User: Which surface does this nanobody cover on the bacterial probable N-acetyltransferase 14?

Target: MDLLLLADPSEKLIAQYLRRGDCYVAKTEDGDFVGVYVLLPTRPDTAELVNVAVDERHQGNGIGKALVLHAIDTARREGYRTIEAGTGNSSVGQLALYQKCGFRIVGVDLDFFARHYDEPIFENGIRCRDMIRMSQDL

Starting nanobody: QVQLQESGGGLVQAGGSLRLSCAVSGITDSDYDVYWYRQAPGKQRELVAIIYKDGDIYYADSAKGRFTISRDNTKNTVYLQMDNLKPEDTAVYYCNAVHDKMLYWGQGTQVTVSS

Co-folded model of the target and the binder:
């Protein structure tokens, strides 16, 4: 749960994702938790990567990219034609990460975070308001 | 506890070969995938090769024709044979085992290819 909260601060939304999706957890060889992602089927032939988090002690060392690449491979192996992801307008690092992994911006869900989260979220000095929708064909 | 140990890295001249090993302990049923990644200084981590639990294999374009991934289930070890090495192959190489939706991560082994 704690790693999931780094990427998505709503426990209510996280609980919904966990009921519907597959959760993958990353550990080091020493047994430390270093990352997590959740892959959620959303439509026929489409899966969504709804949560990617890397432990603060291990951020910046390439683990996040590896998790996203693994999620893409998992979705391909399970027969999906499309993988989708979303990130907040304020999450510039995540936006870069997804594009480096082959995602393209396909839309914006205005005020997504204001509608679904009880408290304002700030990141990089920017209020997180909109969901930037991204996708990649598999 | 599941543990991974990468080994086999080192310094090699261009055109040479190295064999990396990923020893997996704590998984006894051979029902795991292994992914090899690499990351050069200042570069993004990239996928190199995968061997799946069912025996399927994937190679990234950078590895096709030069690298061979294999596994020995009696030793719970996955190998990455790297032939015809080039300076651009210089990186830390990481193995990652996937078992029961758990991704286990090693600390990596350095490969340096001199011209």
């Amino acid at each position: 749960m704690d790693l999931l909260l780094l990427a998505d601060p709503s426990e209510k939304l996280i609980a919904q994702y966990l009921r519907r999706g597959d959760c993958y957890v990353a550990k080091t060889e020493d047994g430390d938790f270093v990352g997590v992602y959740v892959l959620l089927p959303t439509r026929p032939d489409t899966a969504e990567l709804v949560n990617v988090a890397v432990d603060e002690r291990h951020q910046g060392n390439g683990i996040g990219k590896a998790l996203v690449l693994h999620a893409i491979d998992t979705a391909r192996r399970e027969g999906y034609r499309t993988i989708e992801a979303g990130t907040g307008n304020s999450s510039v690092g995540q936006l870069a990460l997804y594009q480096k992994c082959g995602f393209r911006i396909v839309g914006v869900d205005l005020d997504f975070f204001a509608r679904h989260y009880d408290e304002p979220i700030f990141e990089n000095g920017i209020r997180c308001r909109d969901m930037i929708r991204m996708s990649q064909d598999l | 506890q599941v543990q991974l140990q990468e080994s086999g890295g080192g310094l090699v001249q261009a055109g040479g070969s190295l064999r990396l090993s990923c020893a997996v302990s704590g998984i006894t049923d051979s029902d795991y995938d292994v992914y090899w990644y690499r990351q050069a200084p200042g570069k993004q981590r990239e996928l190199v090769a995968i061997i799946y639990k069912d025996g399927d294999i994937y190679y990234a374009d950078s590895a096709k024709g030069r690298f061979t991934i294999s596994r020995d289930n009696t030793k719970n070890t996955v190998y990455l044979q790297m032939d015809n090495l080039k300076p651009e192959d210089t990186a830390v190489y990481y193995c990652n085992a996937v078992h029961d939706k758990m991704l286990y991560w090693g600390q990596g082994t350095q490969v340096t290819v001199s011209s």

Advisor: It covers an exposed strand, which pairs with CDR3, and a neighbouring helix, which meets all three CDRs and the framework. Every structure and binding outcome here is computed rather than measured. Numbering runs sequentially along each chain, not by an antibody scheme.

User: The first candidate is Y58→R/M102→I. Y58 in CDR2 has no stable contact, while M102 in CDR3 rests against target V25 and K27. What happens?

Advisor: The pair is expected to help and becomes the baseline. R58 forms a salt bridge with target D73, despite the like charge of target R76 nearby, and I102 keeps the K27 contact. The bridge may explain the gain, but neither edit is isolated.

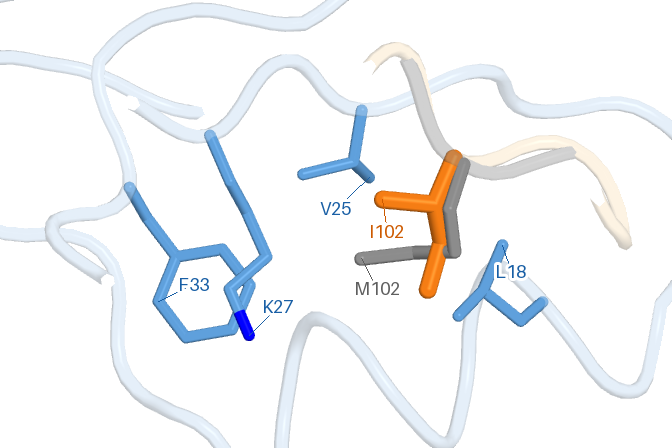
M102→I beside target L18, V25, K27 and F33, with the old side chain gray, the new orange and target residues blue. The close-ups each come from a single predicted structure, whose polar contacts are dashed; some don't hold up in repeat predictions, and the text doesn't count them.

User: What about I102→S, at that contact with target K27?

Advisor: It is predicted to diminish binding. Serine touches and hydrogen-bonds to K27, but binder W105 loses its backbone bond to that lysine. Isoleucine may better support the extended backbone that strand pairing needs.

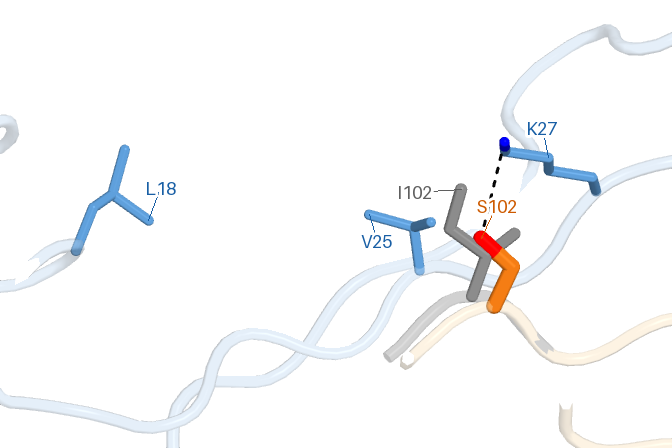
I102→S beside target L18, V25 and K27.

User: And V98→N/L103→R in CDR3? Both old residues touch target H70, and L103 also lies against target Y24, V25 and A26, with backbone bonds to V25 and K27.

Advisor: This candidate is expected to be a much weaker binder. The nanobody docks differently, with N98 disengaged and R103 salt-bridging target D22 and touching target L40. Placing polar groups in a sheltered patch probably disrupts the original fit.

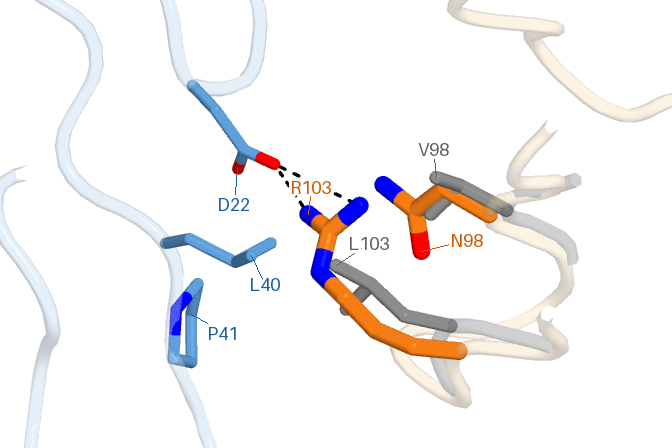
V98→N/L103→R near target D22, L40 and P41, with the old binder overlaid on the new pose.

User: Y52 in CDR2 hydrogen-bonds to target D73 and leans on both D73 and R77. How does Y52→I fare?

Advisor: It is expected to hurt badly. No reliable binding arrangement emerges, so there are no new contacts to interpret, though isoleucine lacks both the ring and the hydroxyl.

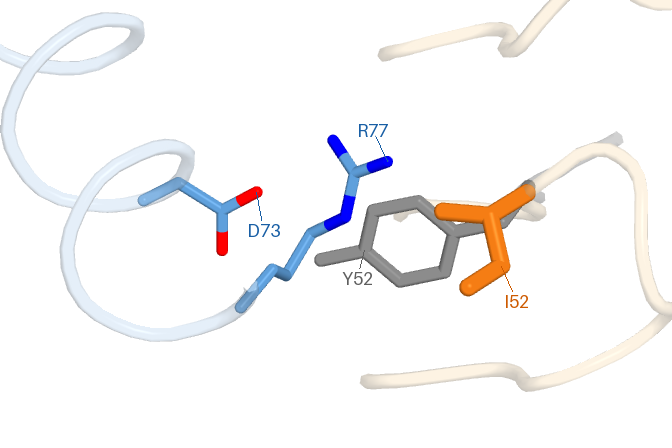
Y52→I beside target D73 and R77.

User: And Y52→W, at the same contacts?

Advisor: Tryptophan is predicted to diminish binding sharply. It touches target R77 but gives up D73, and several framework contacts disappear. An aromatic ring alone seems insufficient.

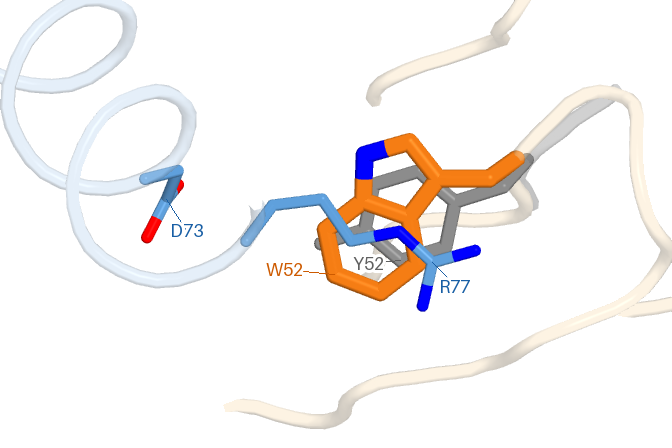
Y52→W beside target D73 and R77.

User: What does V98→T do where valine meets target H70?

Advisor: It is predicted to boost binding and joins the baseline. Threonine keeps the contact and adds a hydrogen bond to H70, while binder L47 and R58 settle against target L69 and R76, respectively. It probably suits the histidine by offering a hydroxyl within a valine-like shape.

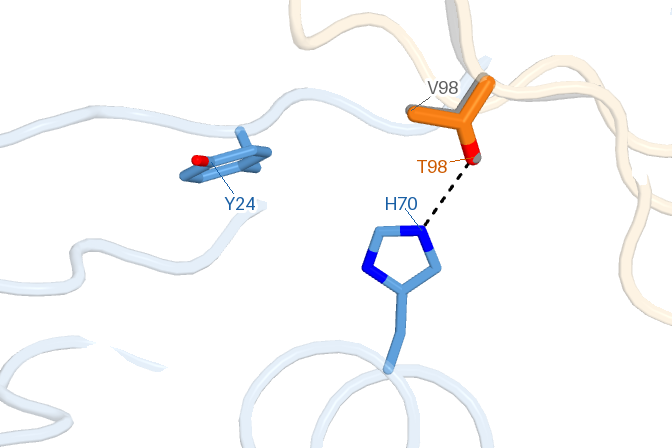
V98→T beside target Y24 and H70.

User: How about Y52→L, replacing the tyrosine against target D73 and R77?

Advisor: A far weaker binder is expected. Leucine retains only the R77 contact, and binder D54 and D56 lose their salt bridges to that arginine. Hydrophobic bulk apparently cannot replace tyrosine's bond to D73.

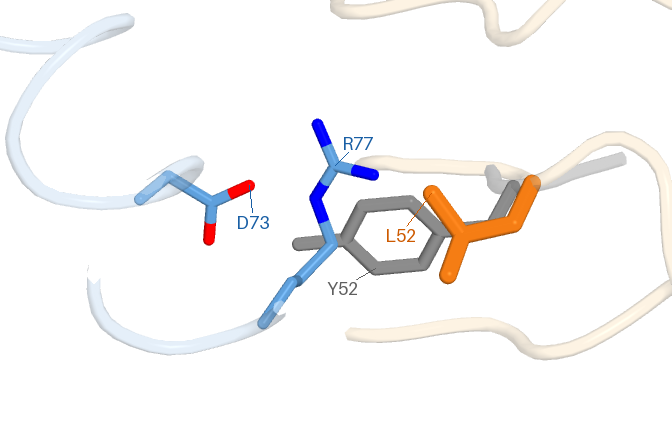
Y52→L beside target D73 and R77.

User: And L103→P, where leucine pairs with the target strand and touches target H70?

Advisor: That edit is expected to hurt greatly. Proline keeps the backbone bond to target K27 but loses the one to V25, along with the Y24 contact. Its lack of a backbone NH is a likely cause.

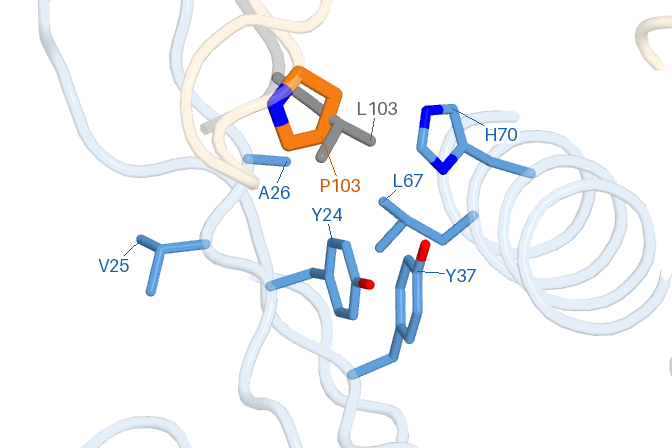
L103→P among target Y24, V25, A26, Y37, L67 and H70.

User: L103→D/Y104→Q changes that leucine and its CDR3 neighbour, which only grazes target K27. What follows?

Advisor: Together they are predicted to diminish binding severely. The nanobody has no dependable placement, so the cause is uncertain, but burying a charge in leucine's place would probably be costly.

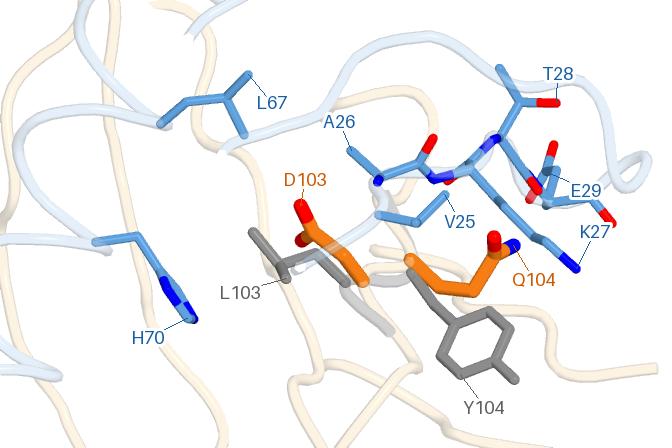
L103→D/Y104→Q overlaid on the earlier pose, near target V25 through E29, L67 and H70.

User: Next is Y52→D/R58→Y. Both old residues bond to target D73, with Y52 also touching target R77 and R58 touching target R76.

Advisor: This is expected to be a much weaker binder. D52 salt-bridges R77, but binder D54 and D56 lose their bridges, and Y58 finds no lasting partner. Giving up two links to D73 plausibly outweighs the new bridge.

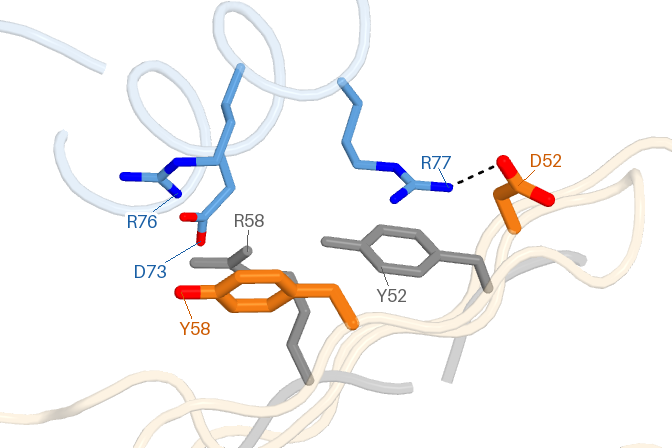
Y52→D/R58→Y beside target D73, R76 and R77.

User: Y35 in CDR1 sits against target H70 and D73, hydrogen-bonding to the latter. What about Y35→N?

Advisor: It is expected to hurt substantially. Asparagine merely brushes H70, and binder Y37 loses its bond to the backbone of target A66. The shorter side chain probably cannot reach D73.

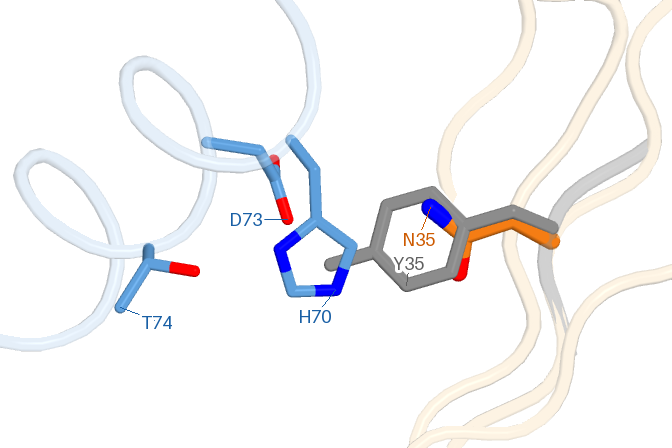
Y35→N beside target H70, D73 and T74.

User: And L103→I/Y104→N, at the leucine on the target strand and the tyrosine skimming target K27?

Advisor: The combination is predicted to diminish binding greatly. I103 keeps both backbone bonds but no longer nestles against target Y24 and V25, while N104 stays peripheral. Leucine's shape may matter, though either edit could contribute.

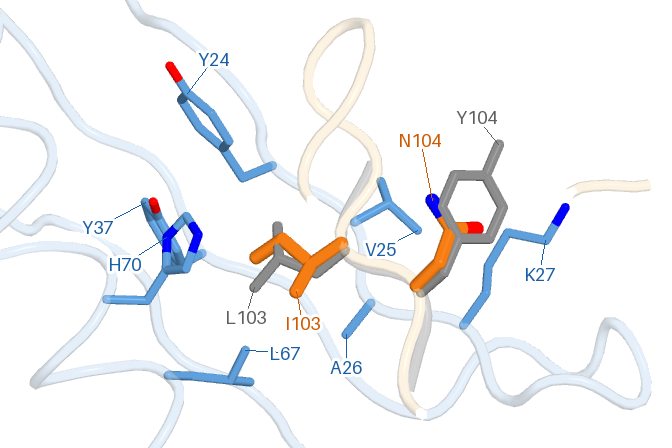
L103→I/Y104→N near target Y24 through K27 and H70.

User: D56 in CDR2 salt-bridges target R77. What comes of D56→N?

Advisor: Predicted binding is about the same, so the baseline stays. N56 makes no persistent contact, which suggests that this bridge is dispensable.

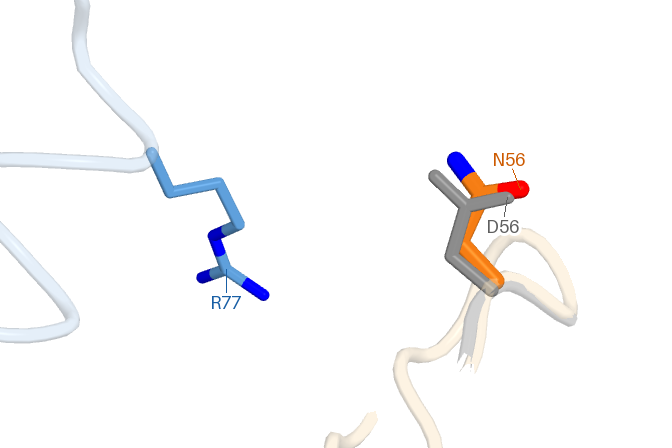
D56→N beside target R77.

User: What about I102→A/L103→I, where isoleucine meets target K27 and leucine lines the strand?

Advisor: The candidate is expected to be a weaker binder. A102 just grazes target V25, and I103 again loses its packing against Y24 and V25. A looser fit is the likely reason, but the contacts do not explain why the drop is smaller than with L103→I/Y104→N.

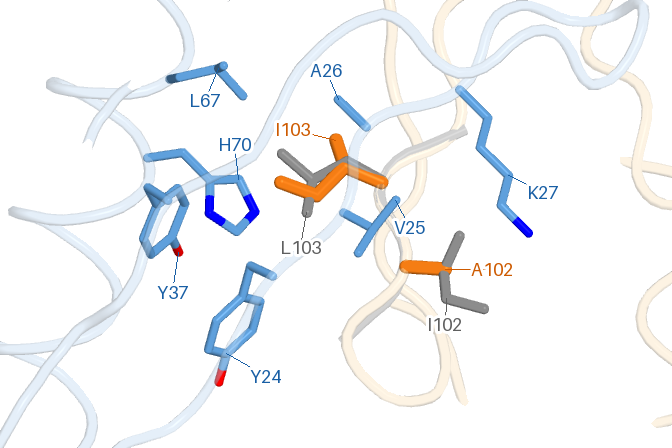
I102→A/L103→I near target Y24 through K27 and H70.

User: And Y52→W/D56→N? Both old residues contact target R77, and the tyrosine also bonds to target D73.

Advisor: These edits are expected to hurt severely. W52 touches only R77, N56 disengages, and binder Y35 also loses hold of D73. Judging from the single edits, tryptophan is probably the main cause.

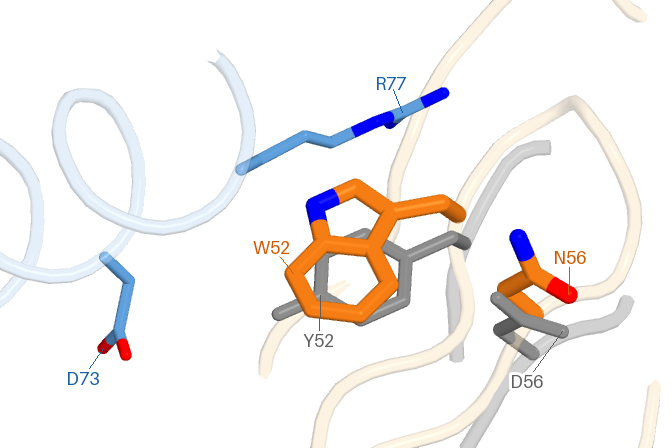
Y52→W/D56→N beside target D73 and R77.

User: D54→E/D56→Q changes both CDR2 residues that salt-bridge target R77. How does it fare?

Advisor: Little change in binding is expected, and the baseline stands. Neither new residue holds a contact, but binder D33 now bridges to R77, perhaps compensating.

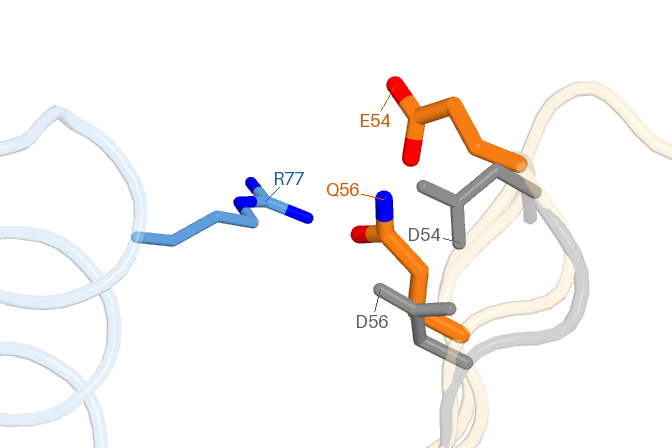
D54→E/D56→Q beside target R77.

User: What of Y52→W/R58→N, replacing two partners of target D73?

Advisor: The pair is predicted to diminish binding steeply, and no trustworthy complex emerges. Losing both links to D73 is a plausible cause, although Y52→W is already very costly alone.

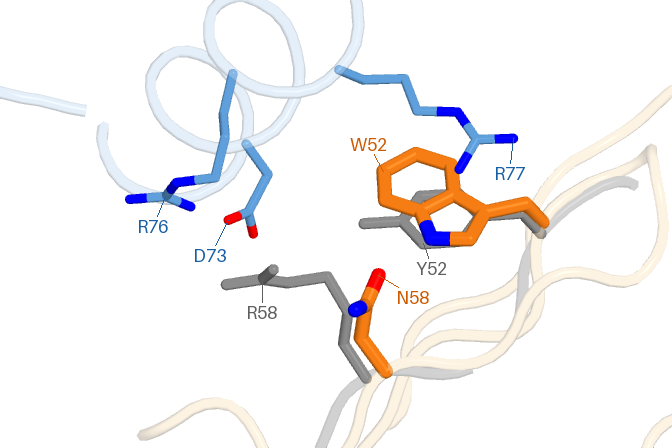
Y52→W/R58→N beside target D73, R76 and R77.

User: And Y35→T/I50→A? Y35 engages target H70 and D73, and I50 in CDR2 also touches D73.

Advisor: This is expected to be a far weaker binder. Neither smaller residue keeps a stable contact, and the framework's packing against target G62 and A66 is lost. Both side chains probably fall short of the helix, though their effects cannot be separated.

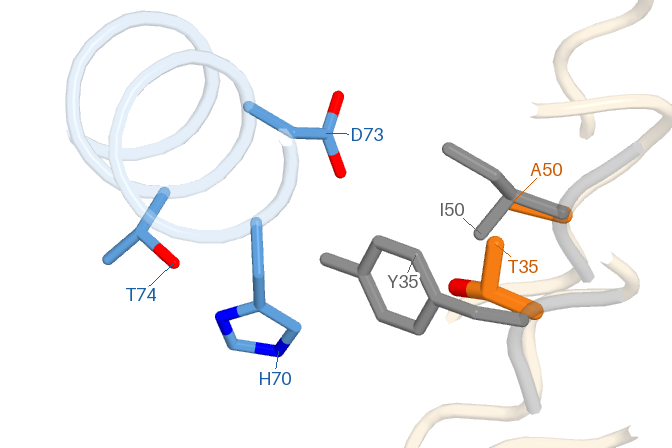
Y35→T/I50→A beside target H70, D73 and T74.

User: Which design comes out best overall?

Advisor: The baseline carrying Y58→R/V98→T/M102→I is expected to be a much stronger binder than the start, and its interface is modelled with confidence.

Final nanobody: QVQLQESGGGLVQAGGSLRLSCAVSGITDSDYDVYWYRQAPGKQRELVAIIYKDGDIRYADSAKGRFTISRDNTKNTVYLQMDNLKPEDTAVYYCNATHDKILYWGQGTQVTVSS

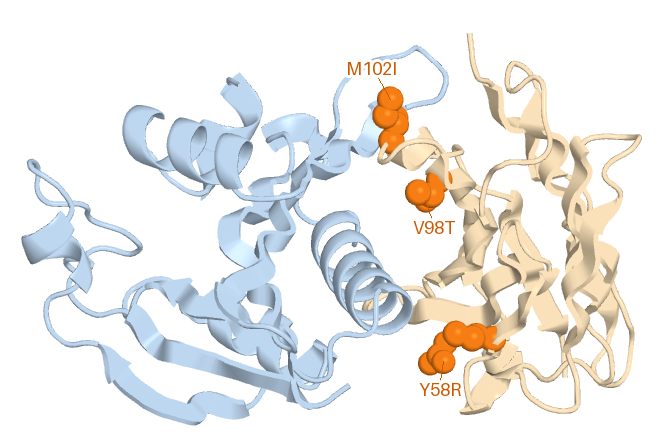
The final complex, with the target pale blue, the binder pale orange and side chains that differ from the start as orange spheres.

User: So what does this target want from a binder?

Advisor: On the helix, the predictions favor surrounding target D73 with hydrogen-bond donors that can reach it: tyrosines at binder positions 35 and 52, and probably arginine at 58. They also favor threonine at 98, a compact hydrogen-bonding partner for target H70.

Along the strand, they favor intact backbone pairing with CDR3, leucine at binder position 103, and isoleucine over serine at 102. The acidic binder residues at 54 and 56 are more forgiving and accept similar polar replacements.

They argue against shortening Y35, exchanging Y52 for an aliphatic, acidic or larger aromatic residue, and placing proline or a charge at 103.